Researcher: How does a binder cover exposed aromatic and aliphatic side chains while also suiting the polar and charged groups around them? That is the problem on this helical face of a DUF2383 domain-containing protein from Verrucomicrobiota.

The target sequence is: MSSTLTKEMKDMKDCIDACNSLLRGELSAIETYSMAIHTYVGEPEALALEKIRSEHIESANLLRQNVKAMGGEPDHNSGAWGTFAKTVQSTANMLGERTAINVLLQGEEHGRNSYNAALENDDVMPECKELISSILLPRILRHIAVLETLGVPAN

The starting 64-residue minibinder is: SPRLTPAQRERVAAAASRLADMLEDFAENGPGDDYGDASEEARRKQFEFNLNLYLQLVRALERQ

Modelled complex:
Amino acid sequence: MSSTLTKEMKDMKDCIDACNSLLRGELSAIETYSMAIHTYVGEPEALALEKIRSEHIESANLLRQNVKAMGGEPDHNSGAWGTFAKTVQSTANMLGERTAINVLLQGEEHGRNSYNAALENDDVMPECKELISSILLPRILRHIAVLETLGVPAN
Amino acid sequence: SPRLTPAQRERVAAAASRLADMLEDFAENGPGDDYGDASEEARRKQFEFNLNLYLQLVRALERQ
């Protein structure tokens, strides 16, 4: 196999791996939002959280489609980092709605940083960067803004 | 706002212990191939985020 073909195969695997890492992050967000929504069912904030979770579901689907388009296999679960995040979220939910929202916000900020890193990653293909810059990252930024509004004290 | 009940405090302590165990395991062994993280830098950044998240949780517990 020529050195050029080996490099191209490695670059594609690296892009698939990067996109699967972002996908696992989106799956983790779906899980942690689901826990917060369940805990705070009936609260006014739950409706906003439901809307954000639906956007994470759509974002996960877009990343899944992108991985498939590159010939990769989309990850099916958020893995051990998702288990960690769920444990943190379930504990935060017991400490109150503000703490729960703050943990969700930190997760969104991590997602923002991950998408920004992917935009700077030369291994990520232009088509993947277009998806990130046009759809996925703008969603994260709107989620952060919403959560910051929900975190403002009511009293 | 009410403080945690004794039962809630026990559940929180157990969760904090599990998180600490997971962080120790990640620090020693990494997240493993099941996570699909390809680079050492990506694994390090993920660990740093999880550590910071754990510390934020601990600070929230101290405010109870």
């Amino acid at each position: 196999m020529s050195s050029t073909l080996t490099k191209e195969m490695k670059d594609m695997k690296d892009c698939i791996d990067a996109c699967n890492s972002l996908l696992r992050g989106e799956l983790s967000a779906i899980e942690t939002y689901s826990m917060a929504i369940h805990t705070y069912v009936g609260e006014p904030e739950a409706l906003a959280l439901e809307k954000i979770r639906s956007e994470h579901i759509e974002s996960a689907n877009l990343l899944r489609q992108n991985v498939k388009a590159m010939g990769g296999e989309p990850d099916h679960n958020s893995g051990a980092w998702g288990t960690f995040a769920k444990t943190v979220q379930s504990t935060a939910n017991m400490l109150g709605e503000r703490t729960a929202i703050n943990v969700l916000l930190q997760g969104e900020e991590h997602g923002r940083n991950s998408y920004n890193a992917a935009l700077e990653n030369d291994d990520v293909m232009p088509e993947c960067k277009e998806l990130i810059s046009s759809i996925l990252l703008p969603r994260i930024l709107r989620h952060i803004a919403v959560l910051e509004t929900l975190g403002v004290p009511a009293n | 706002s009410p403080r945690l009940t004794p039962a809630q405090r026990e559940r929180v302590a157990a969760a904090a212990s599990r998180l600490a165990d997971m962080l120790e395991d990640f620090a020693e062994n990494g997240p493993g191939d099941d996570y699909g993280d390809a680079s050492e830098e990506a694994r390090r950044k993920q660990f740093e985020f999880n550590l910071n998240l754990y510390l934020q949780l601990v600070r929230a517990l101290e405010r109870q």

Modeller: Every structure and binding effect here is computed, not measured. Two binder helices and their loops cover a largely hydrophobic strip running from the target's Trp81 and Phe84 past Val88 to Leu95.

Researcher: With the starting binder as the reference, is affinity gained or lost with aspartate in place of Leu4, lysine in place of Leu53 and isoleucine in place of Leu57?

Modeller: Predicted affinity falls sharply. Those leucines covered the target's Leu95, Val88 and Ala92, among others, and the variant has no reliable placement. Putting charges against nonpolar surface may be responsible, but no mutation is isolated.

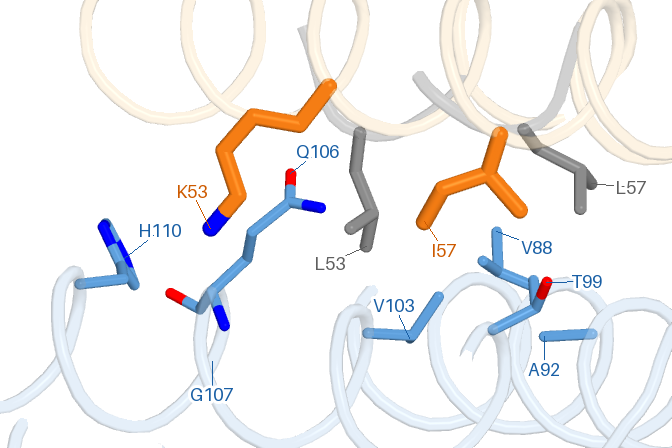
Isoleucine in place of Leu57 and lysine in place of Leu53, overlaid on the earlier pose, with old side chains gray, new ones orange and target residues, including Val88, Ala92 and Gln106, blue. These views use one predicted model apiece and draw its polar contacts as dashes; the text follows the consensus of the predictions, so the two can differ.

Researcher: How do histidine in place of Phe26, glutamate in place of Gln46 and tyrosine in place of Leu57 alter the interaction?

Modeller: The modelled interaction is greatly diminished. Phe26 and Gln46 lay against the target's Trp81, and Leu57 against its Thr91 and Ala92. No dependable pose emerges to show which replacement matters.

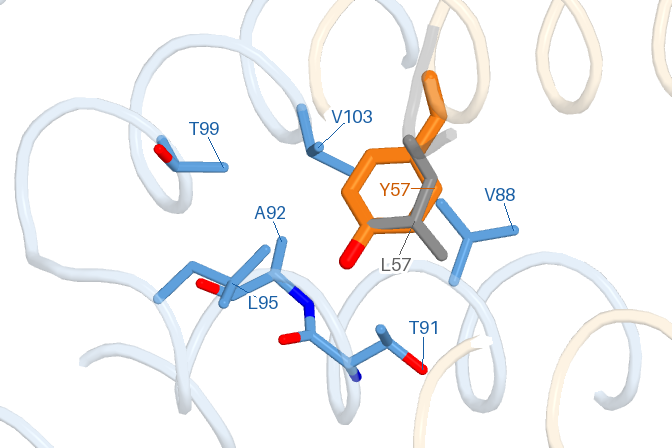
Tyrosine in place of Leu57, near target Val88, Thr91 and Ala92.

Researcher: Is it neutral to put tryptophan in place of Leu4, lysine in place of Arg11 and tyrosine in place of Phe26?

Modeller: No, it is predicted to be very detrimental. The originals met the target's Leu95, Met94 and Trp81, respectively. The new pose is too uncertain to explain the loss.

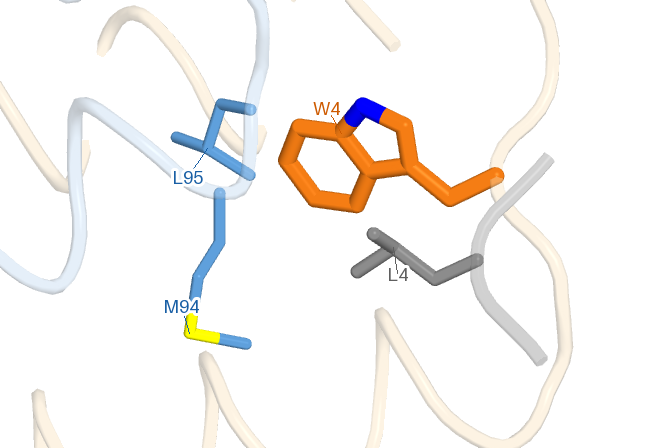
Tryptophan in place of Leu4, near target Met94 and Leu95.

Researcher: Does aspartate in place of Ala38 make the binder stickier?

Modeller: Yes, stickier by prediction, and this becomes the reference. The loop alanine had no lasting contact, while aspartate just grazes the target's Ser21. Binder Phe49 also leaves target Gly107. These contacts hardly explain the gain.

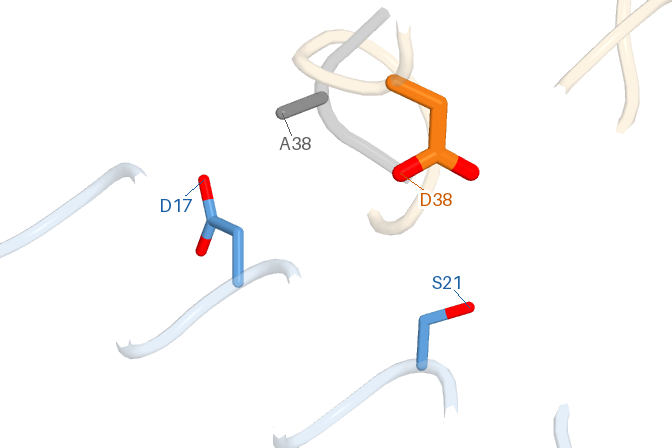
Aspartate in place of Ala38, near target Asp17 and Ser21.

Researcher: Could isoleucine in place of Arg3, phenylalanine in place of Tyr35 and glutamate in place of Gln64 cost some grip?

Modeller: Yes, the computed grip loosens greatly. Among these loop residues, Arg3 had no regular partner, Tyr35 touched target Trp81 and Gln64 touched target Leu95. The variant cannot be placed with confidence, so the cause stays open.

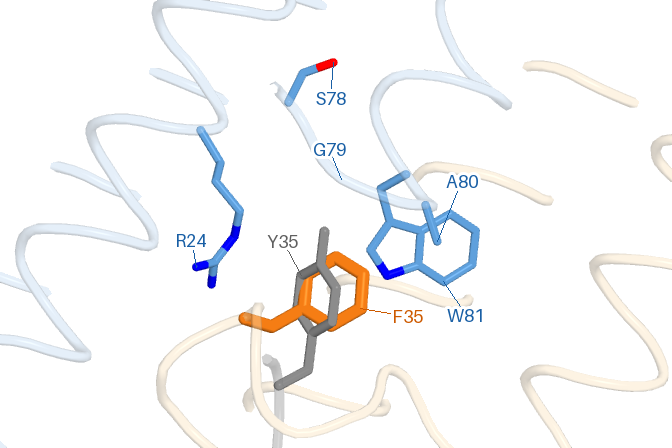
Phenylalanine in place of Tyr35, overlaid on the earlier pose near target Ser78, Ala80 and Trp81.

Researcher: Is lysine in place of Gln46 likely to hurt?

Modeller: Yes, it is expected to hurt badly. This second-helix position keeps the target's Trp81 but trades a hydrogen bond with its His110 for one with its Ser21. The positive charge lands near target Arg24, suggesting repulsion in this setting.

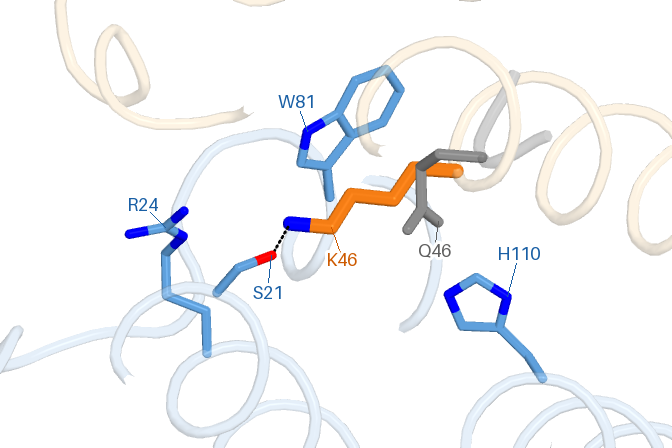
Lysine in place of Gln46, with target Ser21, Arg24, Trp81 and His110.

Researcher: Does leucine in place of Ala16 lose or gain affinity?

Modeller: It gains predicted affinity and joins the reference. Alanine made no stable contact from the first helix, whereas leucine reaches the target's Thr91, plausibly burying more surface. Binder Val12 shifts from that threonine to target Leu95, where binder Leu4 and Leu61 lose their packing.

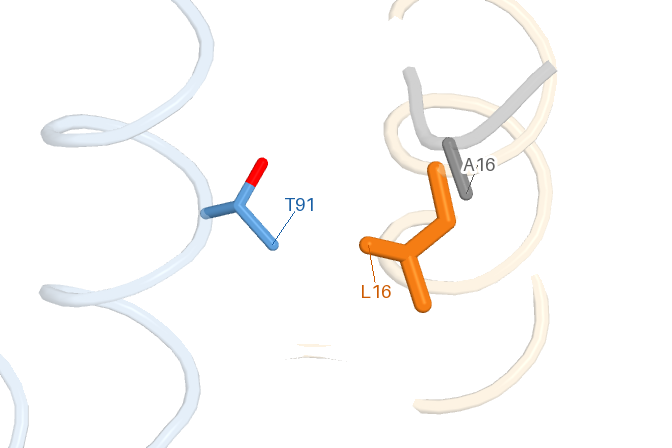
Leucine in place of Ala16, beside target Thr91.

Researcher: What happens to the interaction with asparagine in place of Arg43, histidine in place of Phe49 and tyrosine in place of Asn50?

Modeller: It is enhanced in the prediction, and all three second-helix mutations carry forward. Asn43 hydrogen-bonds to target Trp81, where arginine had no steady partner. His49 keeps target Gln106 and His110, and Tyr50 extends the packing on target Trp81 and Phe84 to Ala85. Binder Asp34 also gains a backbone hydrogen bond with target Ala80, although some first-helix packing goes. The credit belongs to the group.

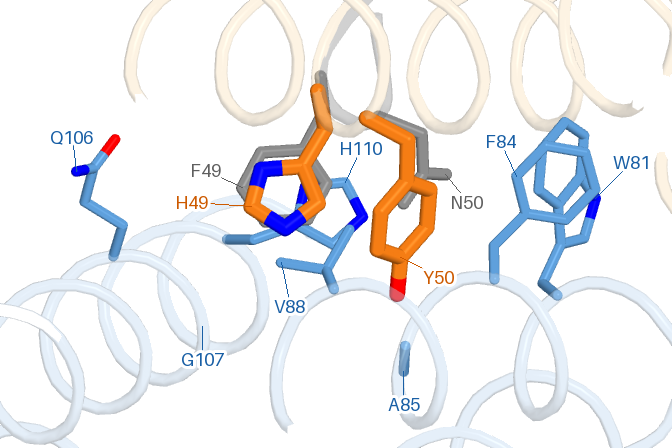
Tyrosine in place of Asn50 and histidine in place of Phe49, with target Trp81, Phe84, Ala85, Gln106 and His110.

Researcher: Is aspartate in place of Arg11 neutral for binding?

Modeller: Yes, neutral as modelled, so the reference stands. Either residue only brushes the target's Met94, which may be why reversing the charge matters little.

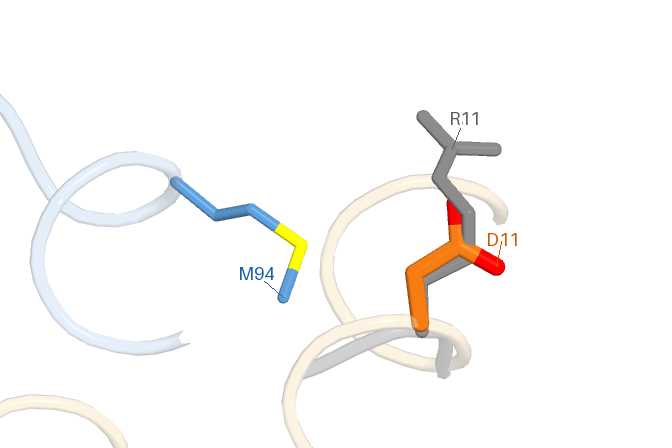
Aspartate in place of Arg11, near target Met94.

Researcher: Is the binder stickier with glutamine in place of Arg11?

Modeller: No, it is predicted to be about equally sticky. The uncharged side chain makes the same glancing contact with target Met94, and arginine stays.

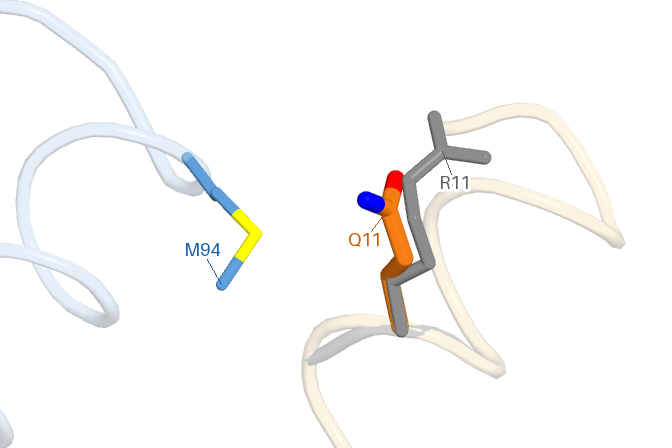
Glutamine in place of Arg11, near target Met94.

Researcher: Could methionine in place of Leu4, lysine in place of Gln46 and isoleucine in place of Leu53 loosen the grip?

Modeller: No, the modelled grip stays about the same, and none is kept. Met4 sits more fully on target Leu95, and Ile53 adds target Val103. Lys46 again exchanges target His110 for Ser21, now without a close approach to target Arg24. Either the changed reference or the accompanying mutations might explain why lysine is tolerated in this step.

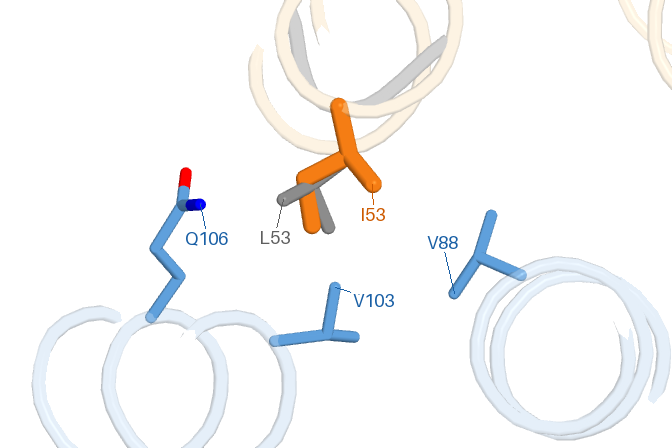
Isoleucine in place of Leu53, with target Val88, Val103 and Gln106.

Researcher: How does methionine in place of Leu57 alter the interaction?

Modeller: It leaves the computed interaction essentially unaltered, so leucine remains. Methionine retains the target's Val88, Thr91 and Ala92 and adds its Leu95, while binder Asn52 gains a hydrogen bond to target Gln106. Extra contacts need not bring a benefit.

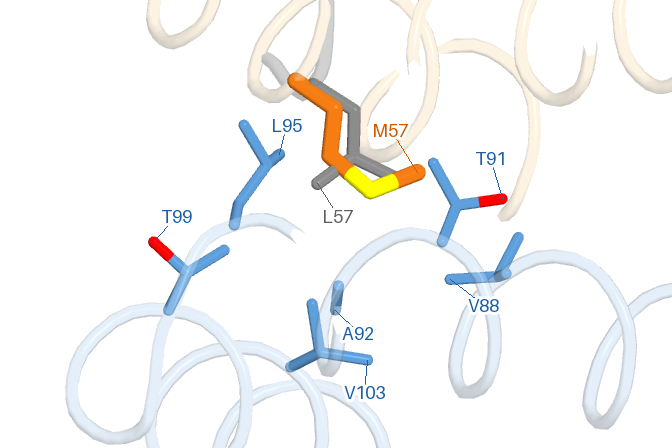
Methionine in place of Leu57, with target Val88, Thr91, Ala92 and Leu95.

Researcher: Is a step with serine in place of Leu4, asparagine in place of Leu19 and glutamate in place of Asp38 a gain or a loss?

Modeller: A loss of predicted affinity. Ser4 gives up faint contacts, and Asn19 leaves target Val88 while hydrogen-bonding to target Thr91. By now Asp38 has a hydrogen bond to target Ser21 and a salt bridge with target Arg24, and glutamate preserves both. I suspect the lost hydrophobic packing at binder position 19, though it is not isolated.

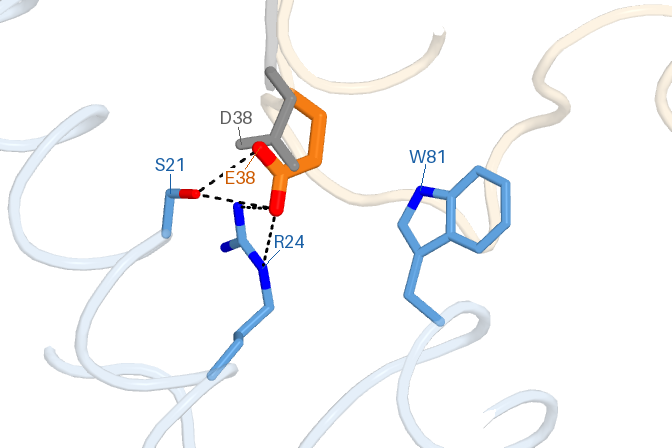
Glutamate in place of Asp38, with target Ser21, Arg24 and Trp81.

Researcher: What does tryptophan in place of Tyr35 do to the interaction?

Modeller: It is predicted to change little, and tyrosine stays. Both rings rest on the target's Ala80, Trp81 and Phe84. Binder Asp34 loses its hold on target Ala80 while binder Asp37 gains contact with target Asp17.

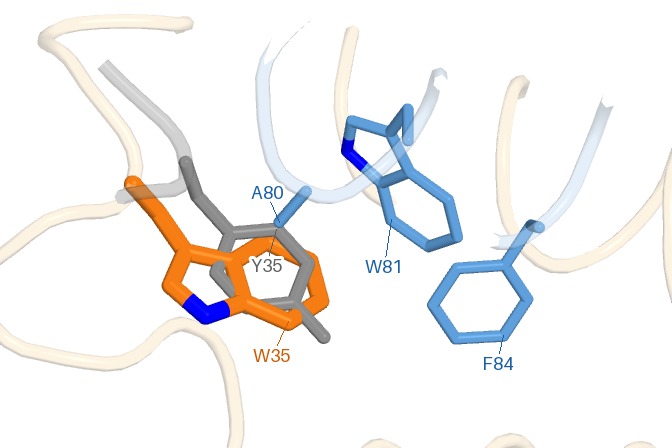
Tryptophan in place of Tyr35, with target Ala80, Trp81 and Phe84.

Researcher: Is aspartate in place of Asn43 a neutral mutation?

Modeller: No, it is detrimental to modelled binding. The hydrogen bond to target Trp81 disappears, as do binder Asp34's backbone bond to target Ala80 and binder Tyr35's contact with target Phe84. Since the side chains are similar in size, the neutral amide seems to support this loop arrangement better than a carboxylate.

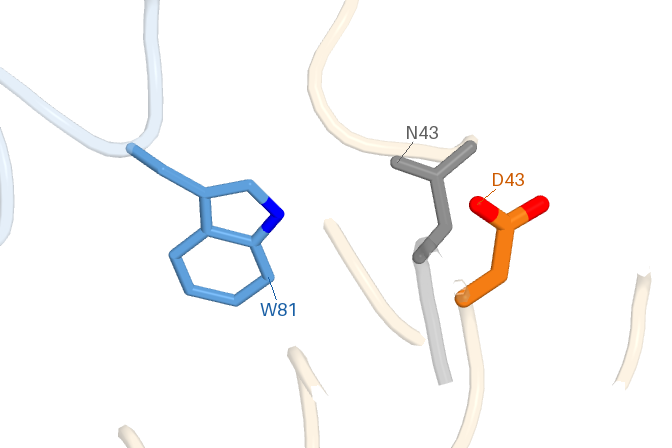
Aspartate in place of Asn43, near target Trp81.

Researcher: Do arginine in place of Ala13, glutamine in place of Asn43 and asparagine in place of Tyr50 make the binder stickier?

Modeller: No, less sticky by prediction. Binder position 13 has no lasting contact either way. Gln43 loses the bond to target Trp81, Asn50 falls short of target Ala85, and the backbone bond to target Ala80 goes again. Any of these losses could contribute.

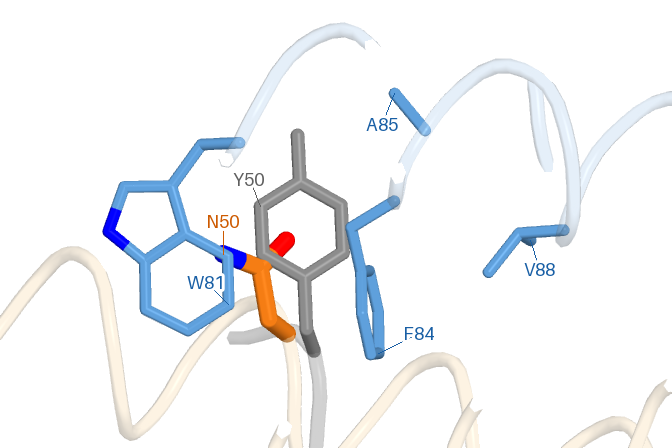
Asparagine in place of Tyr50, with target Trp81, Phe84, Ala85 and Val88.

Researcher: Which design comes out best overall?

Modeller: The one carrying Leu16, Asp38, Asn43, His49 and Tyr50. It is predicted to bind far better than the start, with a confidently modelled interface.

Its sequence is: SPRLTPAQRERVAAALSRLADMLEDFAENGPGDDYGDDSEEANRKQFEHYLNLYLQLVRALERQ

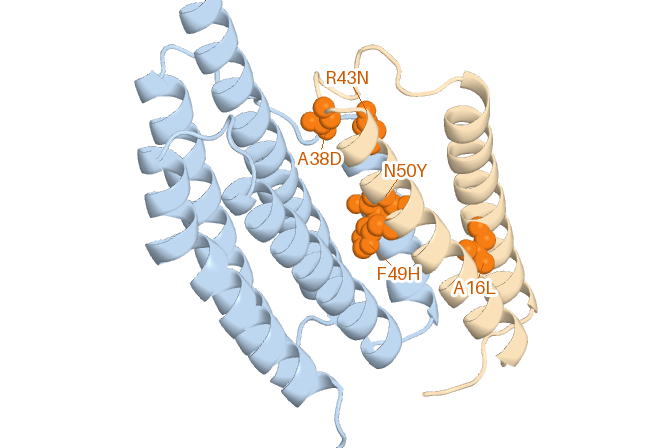
The whole final complex, with the target pale blue, the binder pale orange and side chains that differ from the start as orange spheres.

Researcher: What does this target want from a binder?

Modeller: The predictions favor aliphatic side chains at binder positions 12, 16, 19, 53 and 57 along the target's strip from Thr87 to Leu95, and aromatic ones at binder positions 26, 35 and 50 around its Trp81 and Phe84. At the rim they favor polar partners: binder Asn43 for target Trp81, binder Gln46 and His49 for target His110, and an acid at binder position 38 for target Ser21 and Arg24.

Binder position 11 tolerates varied charge, 35 accepts tryptophan and 57 accepts methionine. The predictions argue against aspartate at binder position 43 and a lysine that approaches target Arg24. Less certainly, because those mutations came in groups, they discourage polar or charged replacements for binder Leu19 and Leu53.